Substitutions in a nanobody against a TROVE domain-containing protein

The target is a bacterial TROVE domain-containing protein.

Target sequence: MLNAYGFEGPVWDAAKKQATNALVEVARRRGRIAYSELVAQITALSLEPHDPRLFHLLGEISSEEDAAGRGMLTAIVVHKFGDMQPGPGFFELAKSRGRNTKDMLACWIAEFNKVHDYWANKRAGT

Starting nanobody, numbered sequentially along the chain: DVQLVESGGGLVQPGGSLRLSCAASESISSVNILAWYRQGPGEQRELVAVILSDGITFYADSVKGRFTISRDNAKNMVYLLMSNLRPEDTAVYYCNRFFGKPWGQGTQVTVSS

Folding the sequences together gives this model.
Amino acid sequence: MLNAYGFEGPVWDAAKKQATNALVEVARRRGRIAYSELVAQITALSLEPHDPRLFHLLGEISSEEDAAGRGMLTAIVVHKFGDMQPGPGFFELAKSRGRNTKDMLACWIAEFNKVHDYWANKRAGT
Amino acid sequence: DVQLVESGGGLVQPGGSLRLSCAASESISSVNILAWYRQGPGEQRELVAVILSDGITFYADSVKGRFTISRDNAKNMVYLLMSNLRPEDTAVYYCNRFFGKPWGQGTQVTVSS
């Protein structure tokens, strides 16, 4: 049974878990990761860095993490070159989840810091 | 817990330059994000420049190409080099860590002929 993005459900779930685990490790070291570097961590399915399906995967991850109060985890996924910030999809999602995106830099940096603070300072059992 | 004190403001003509300084009370080497903000007359405080612990910087569109943020972890200093200043850059400038609660007094920059 294919999901809405054209993948078998278990394959999609495995890819989402791989991406989430990679992002959590990056967040724990207060880092950031390029789209191309993140895609290299996803072996359950083949995605290109600019694949619209990657953006859907990241959107699901950020929505789930935000709903859990941990911040929009994909704030740490950025362009490798150019502005070195998240793509437009991050800001569209942030707006839909109640963030003020009028000042996009401030919006992104606030979420970036929230994600880092949550994961870098997290202690077991707290 | 890290206190940040701004200095270096003053009166400058349009097109002029200033370097703002921000002295930290403790080591900033572990502070992931440091930033300069500004608040103009009757305006809300706005983010101007950001520097991450690895030295990567980001700027508000209004100051790109004119302002440079830097940090000196050994001296516990953050700087804002402002060039080609314009009247609309007139504001009180603040240095803070992101999610830092106490704001300092700031340093006034006035760009006027």

Every structure and outcome here is computed, and no binding was measured.

The first candidate changes Tyr59 to Thr in the binder's CDR2, where the tyrosine only grazes target Leu105. I'd call this a winner for predicted binding, and it becomes the working design. Threonine grazes the same leucine, so the contacts don't explain the gain.

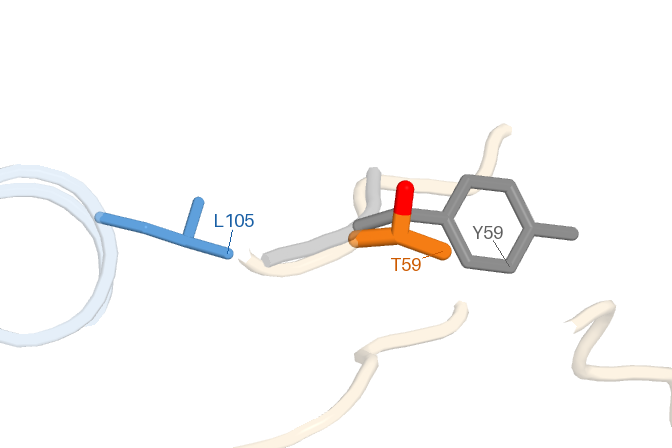
Tyr59 to Thr, with the old side chain gray, the new one orange and target Leu105 blue. Dashes in these pictures mark polar contacts in a single prediction; the text follows the consensus of the predictions, so the two can differ.

Asn32, in CDR1, rests against target Arg30 and hydrogen-bonds to target His116. Assessed with Asn32 to Leu, the binder is predicted to fall far short of the working design. The model cannot place it reliably. Leucine is similar in size but has no polar group, so the missing hydrogen bond is a likely contributor.

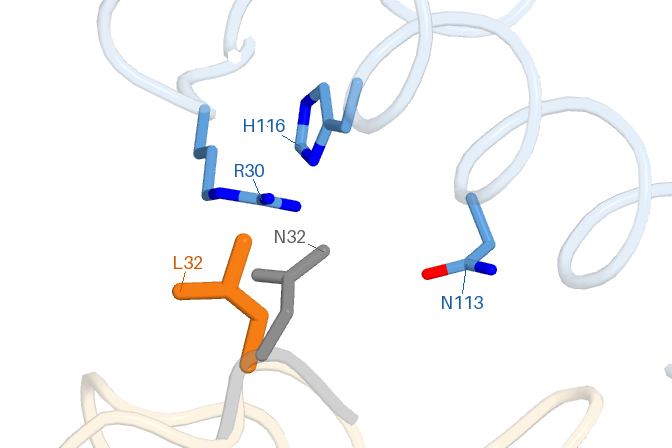
Asn32 to Leu, laid onto the earlier pose, with target Arg30, Asn113 and His116.

Leu52 to Ile alters a CDR2 side chain that lies against Phe112 on a target helix. Our model estimates that this diminishes binding. Isoleucine still meets the ring, so I suspect shape: branching next to the backbone may fit less comfortably, even with the same hydrophobic character.

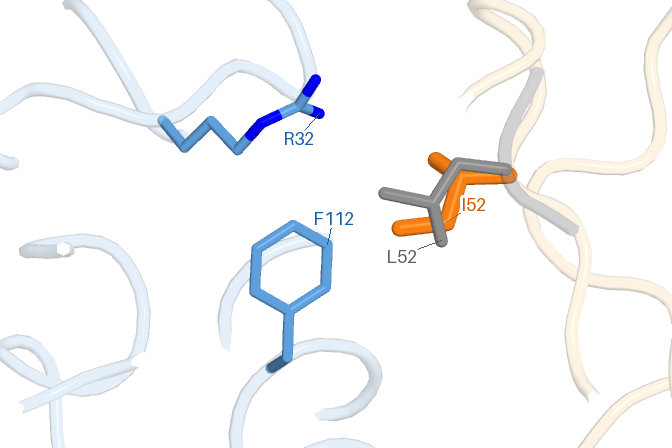
Leu52 to Ile, with target Arg32 and Phe112.

Asn32 to Ser shortens the binder residue that reaches target Arg30 and His116. Predicted affinity decreases relative to the working design. Serine only brushes target Arg30 and Asn113, and the bond to His116 is gone. Its hydroxyl can form hydrogen bonds, but probably cannot reach this partner.

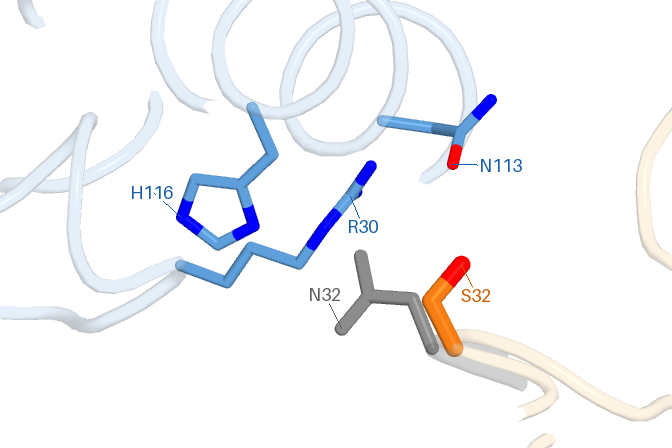
Asn32 to Ser, with target Arg30, Asn113 and His116.

The next candidate pairs Leu52 to Phe with Asp54 to Phe in CDR2. The leucine contacts target Phe112, and the aspartate forms a salt bridge with Arg32 in a target loop. I'd call the pair a heavy loser for predicted binding. No dependable complex emerges. The lost charge or the bulk of two rings could be responsible, and this candidate cannot separate them.

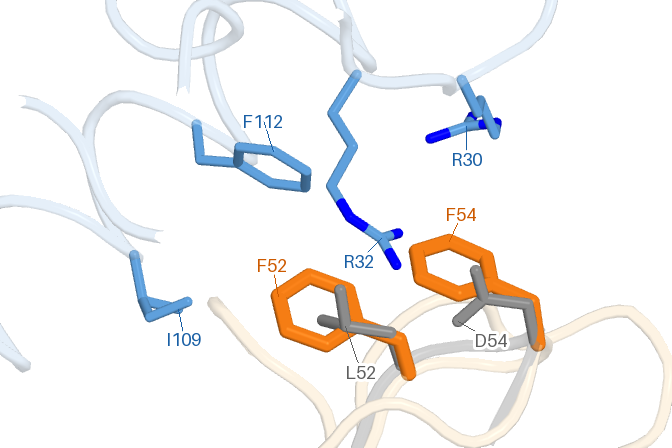
Leu52 to Phe and Asp54 to Phe, laid onto the earlier pose, with target Arg30, Arg32, Ile109 and Phe112.

Ile33 to Phe in CDR1 comes together with Phe98 to Tyr in CDR3. Both original residues touch target Ile109 and Asn113, with Ile33 also reaching target Phe112 and Phe98 reaching target Ala110. In the prediction, this binder greatly underperforms the working design. Its placement is uncertain. Enlarging two side chains against the same stretch of helix may crowd it, though I can't blame either alone.

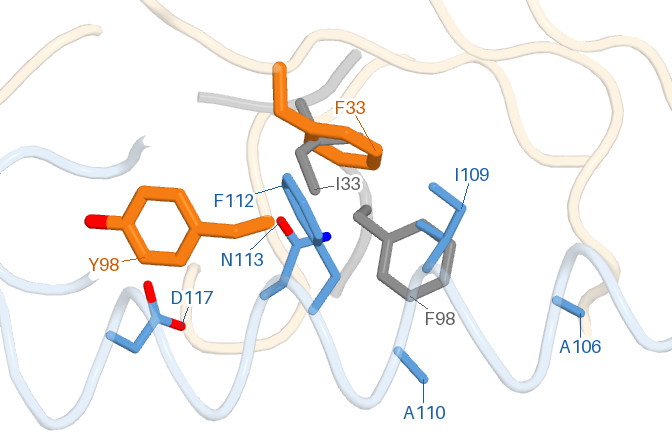
Ile33 to Phe and Phe98 to Tyr, with target residues including Ile109, Ala110, Phe112 and Asn113.

Phe98 to Gly removes the binder ring that covers target Ile109, Ala110 and Asn113. Our model estimates that this boosts binding, and Gly98 joins Thr59 in the working design. Glycine keeps only a faint touch on Asn113, so the contacts don't account for the result. Perhaps CDR3 settles more easily with less bulk, but that is a guess.

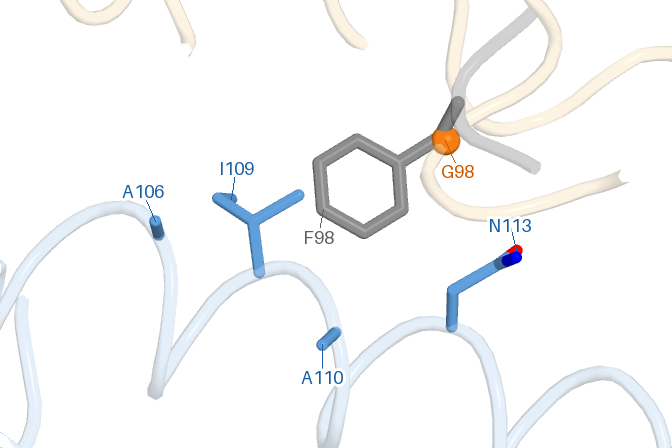
Phe98 to Gly, with target Ala106, Ile109, Ala110 and Asn113.

Val50 to His changes a CDR2 residue that sits against target Ile109. Computed affinity drops far below that of the working design, and there is no trustworthy pose to inspect. A larger, polar ring probably suits this aliphatic contact poorly, since burying it is costly without a hydrogen-bond partner.

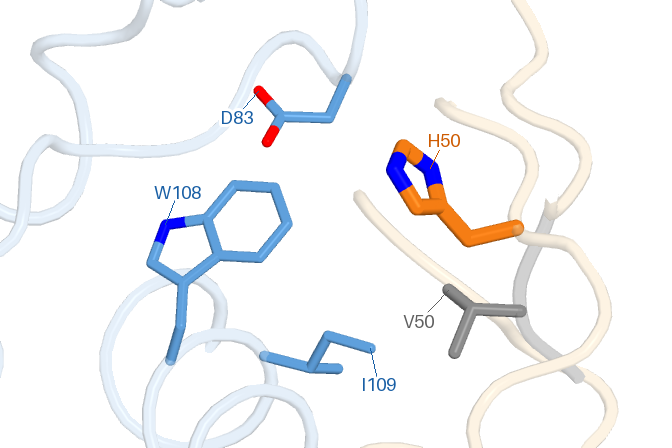
Val50 to His, with target Asp83, Trp108 and Ile109.

Asn32 to Gln and Asp54 to Tyr together replace the binder's partner for target Arg30 and His116 and its partner for target Arg32. I'd call this a loser for modelled binding, by a wide margin. The model finds no convincing arrangement. Tyrosine cannot keep the salt bridge, and glutamine carries its amide one carbon farther out; either could matter.

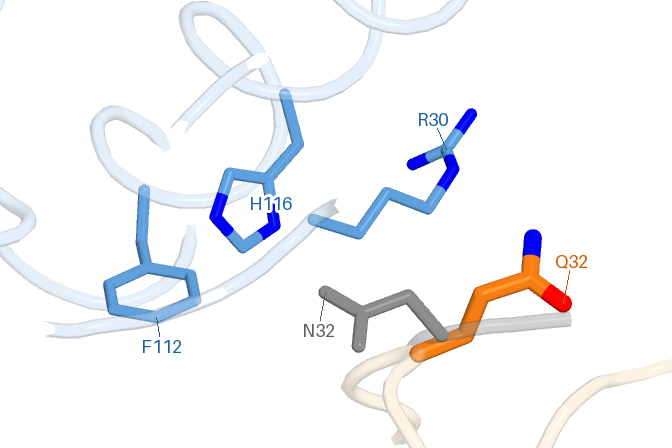
Asn32 to Gln, with target Arg30, Phe112 and His116.

Leu52 to Ser is combined with Ile56 to Leu in CDR2. In the working design, Leu52 leans on target Phe112, while Ile56 only skims target Arg32. So modified, the binder is expected to perform far worse, and its docking is unresolved. I suspect the loss of hydrophobic surface at position 52, although the change at 56 may contribute.

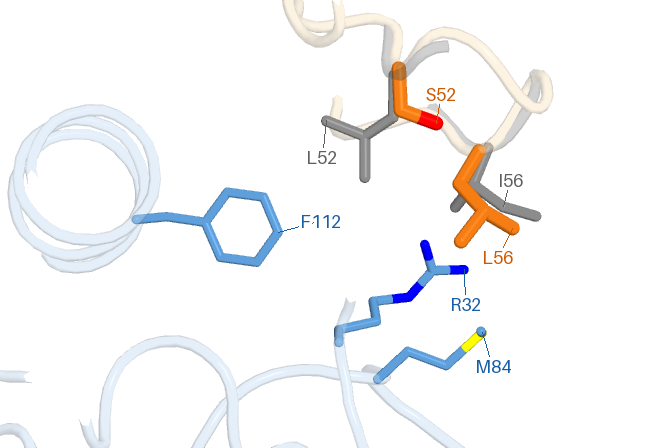
Leu52 to Ser and Ile56 to Leu, laid onto the earlier pose, with target Arg32, Met84 and Phe112.

Another candidate carries Leu52 to Lys and, in CDR3, Phe99 to Leu. The original residues contact target Phe112 and Asn113, respectively. Our model estimates that the pair sharply diminishes binding. It offers no reliable contacts. Lysine would bring a positive charge near target Arg32, which seems unfavorable, but its effect is not isolated.

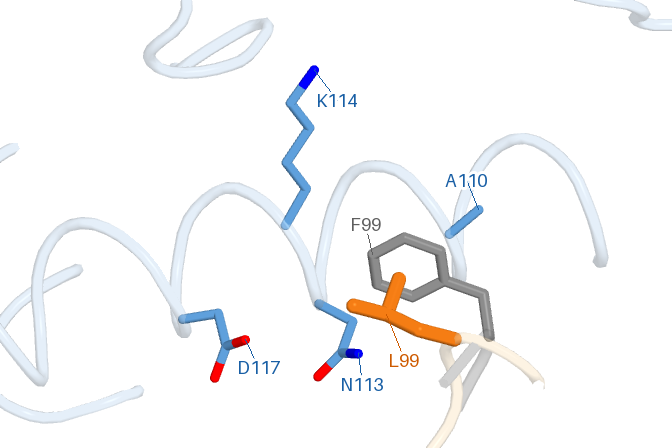
Phe99 to Leu, laid onto the earlier pose, with target Ala110, Asn113, Lys114 and Asp117.

Asn32 to Lys puts a long, charged side chain where the binder's amide meets target Arg30 and His116. Predicted affinity falls relative to the working design. Lysine still lies along Arg30 but makes no bond to His116. Elsewhere, binder Leu52 gains contact with target Arg32, and binder Ile33 loses target Asn113. Keeping the Arg30 contact apparently isn't enough.

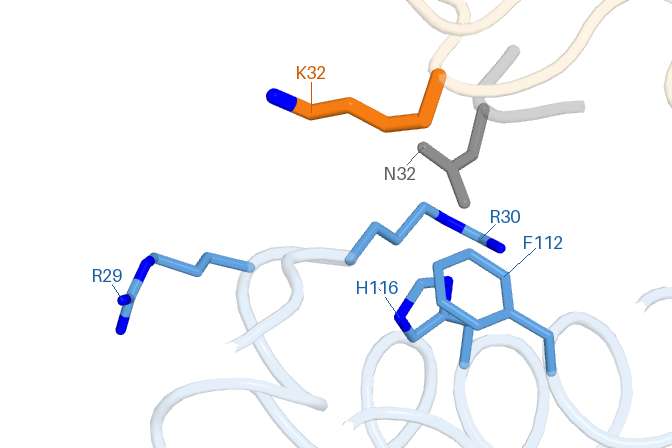
Asn32 to Lys, with target Arg29, Arg30, Phe112 and His116.

Asp54 to Ser changes only the binder's salt-bridge partner for target Arg32. I'd call it a major loser for predicted binding. The complex can no longer be modelled with confidence. Serine is small, so crowding is unlikely, and the missing negative charge is the simplest explanation. That also fits both paired candidates that replaced this aspartate.

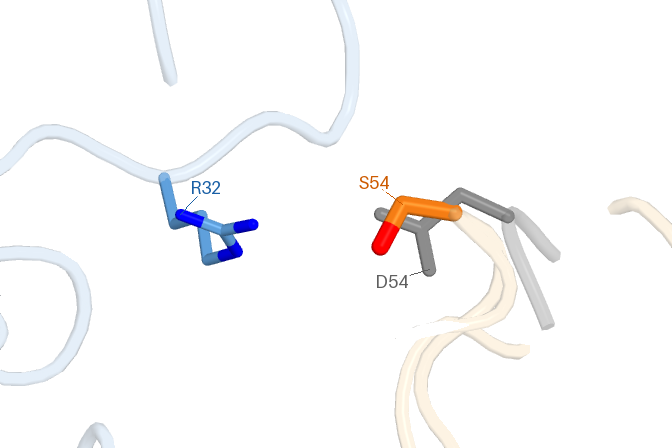
Asp54 to Ser, with target Arg32.

Leu52 to Gly removes the binder side chain facing target Phe112. Assessed this way, the binder is predicted to trail the working design badly. No credible pose remains. The likely cost is the lost hydrophobic contact, perhaps compounded by a more flexible CDR2.

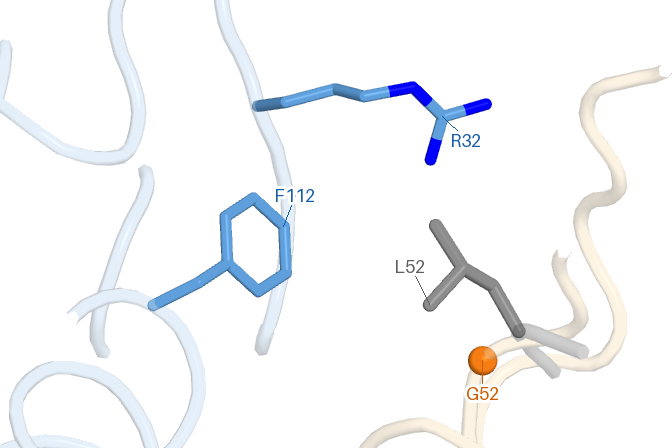
Leu52 to Gly, with target Arg32 and Phe112.

Gly98 to Phe and Phe99 to Gln are made together in CDR3, where the glycine scarcely reaches target Asn113 and the phenylalanine rests against it. Our model estimates that the pair strengthens binding, and both enter the working design. Phe98 again covers target Ile109, Ala110 and Asn113, Gln99 lightly touches the latter two, and binder Asn32 gains a hydrogen bond to Asn113. This candidate differs from the earlier working design with Thr59 and Phe98 only at position 99, so glutamine is favored there when 98 is phenylalanine. Both favorable CDR3 changes break up a pair of adjacent phenylalanines, which suggests that the two rings fit poorly together.

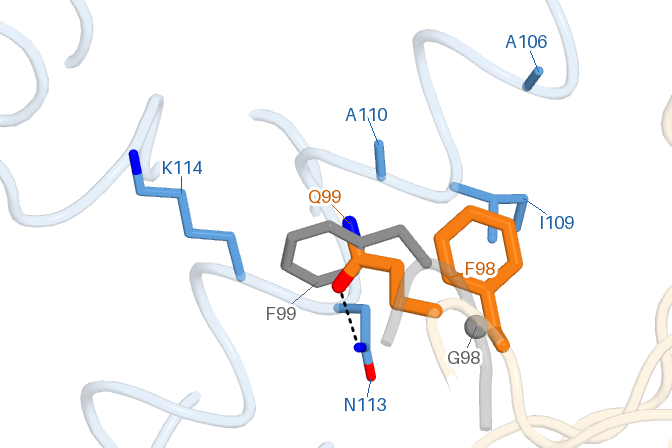
Gly98 to Phe and Phe99 to Gln, with target residues including Ile109, Ala110 and Asn113.

Ile33 to Asn changes a CDR1 residue that now contacts target Ile109 and Asn113. Modelled affinity decreases relative to the working design. The new asparagine hydrogen-bonds to Asn113 but gives up Ile109, and binder Asn32 loses its contact with target Arg30 and its bonds to target Asn113 and His116. Isoleucine probably both supplies packing and holds its neighbor in position, which the new bond does not make up for.

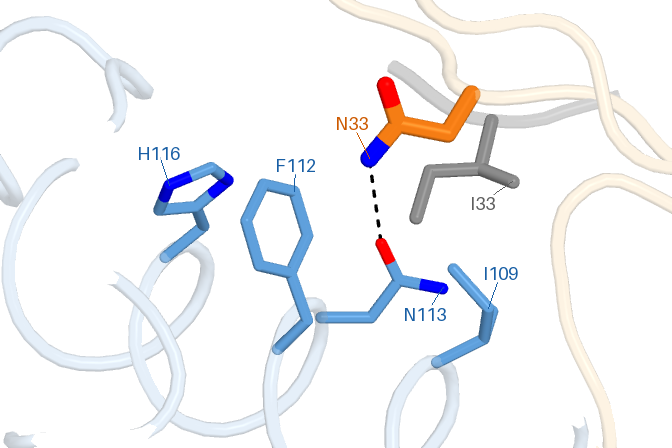
Ile33 to Asn, with target Ile109, Phe112, Asn113 and His116.

The best design overall carries Tyr59 to Thr and Phe99 to Gln, with position 98 back at its original phenylalanine. It is predicted to bind far better than the starting nanobody, and its interface is modelled with confidence.

Final sequence: DVQLVESGGGLVQPGGSLRLSCAASESISSVNILAWYRQGPGEQRELVAVILSDGITFTADSVKGRFTISRDNAKNMVYLLMSNLRPEDTAVYYCNRFQGKPWGQGTQVTVSS

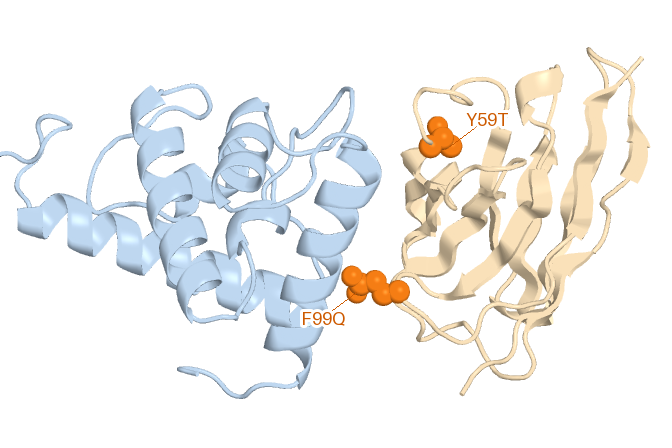
The whole final complex, with the target pale blue, the binder pale orange and the side chains that differ from the start as orange spheres.

Against this target, the predictions favor a binder that lays hydrophobic side chains along the helix from Leu105 to His116, with specific polar contacts alongside. Binder Ile33, Val50 and Phe98 gather around target Ile109, and binder Leu52 meets target Phe112. Binder Leu47 covers target Leu105 and Ala106, while binder Phe58 spans target Met84, Gln85, Leu105 and Trp108, though neither was varied. Among the binder's polar positions, the model prefers a negative charge at 54 for target Arg32, which binder Ile56 also contacts, and asparagine at 32 for target Arg30, Asn113 and His116.

The predictions argue against neutralizing the binder's Asp54, replacing its Asn32, putting polar residues at 33 or 50, or even modestly reshaping Leu52. They favor changes where the final contacts are light: threonine at 59, and glutamine in place of a second aromatic ring beside Phe98.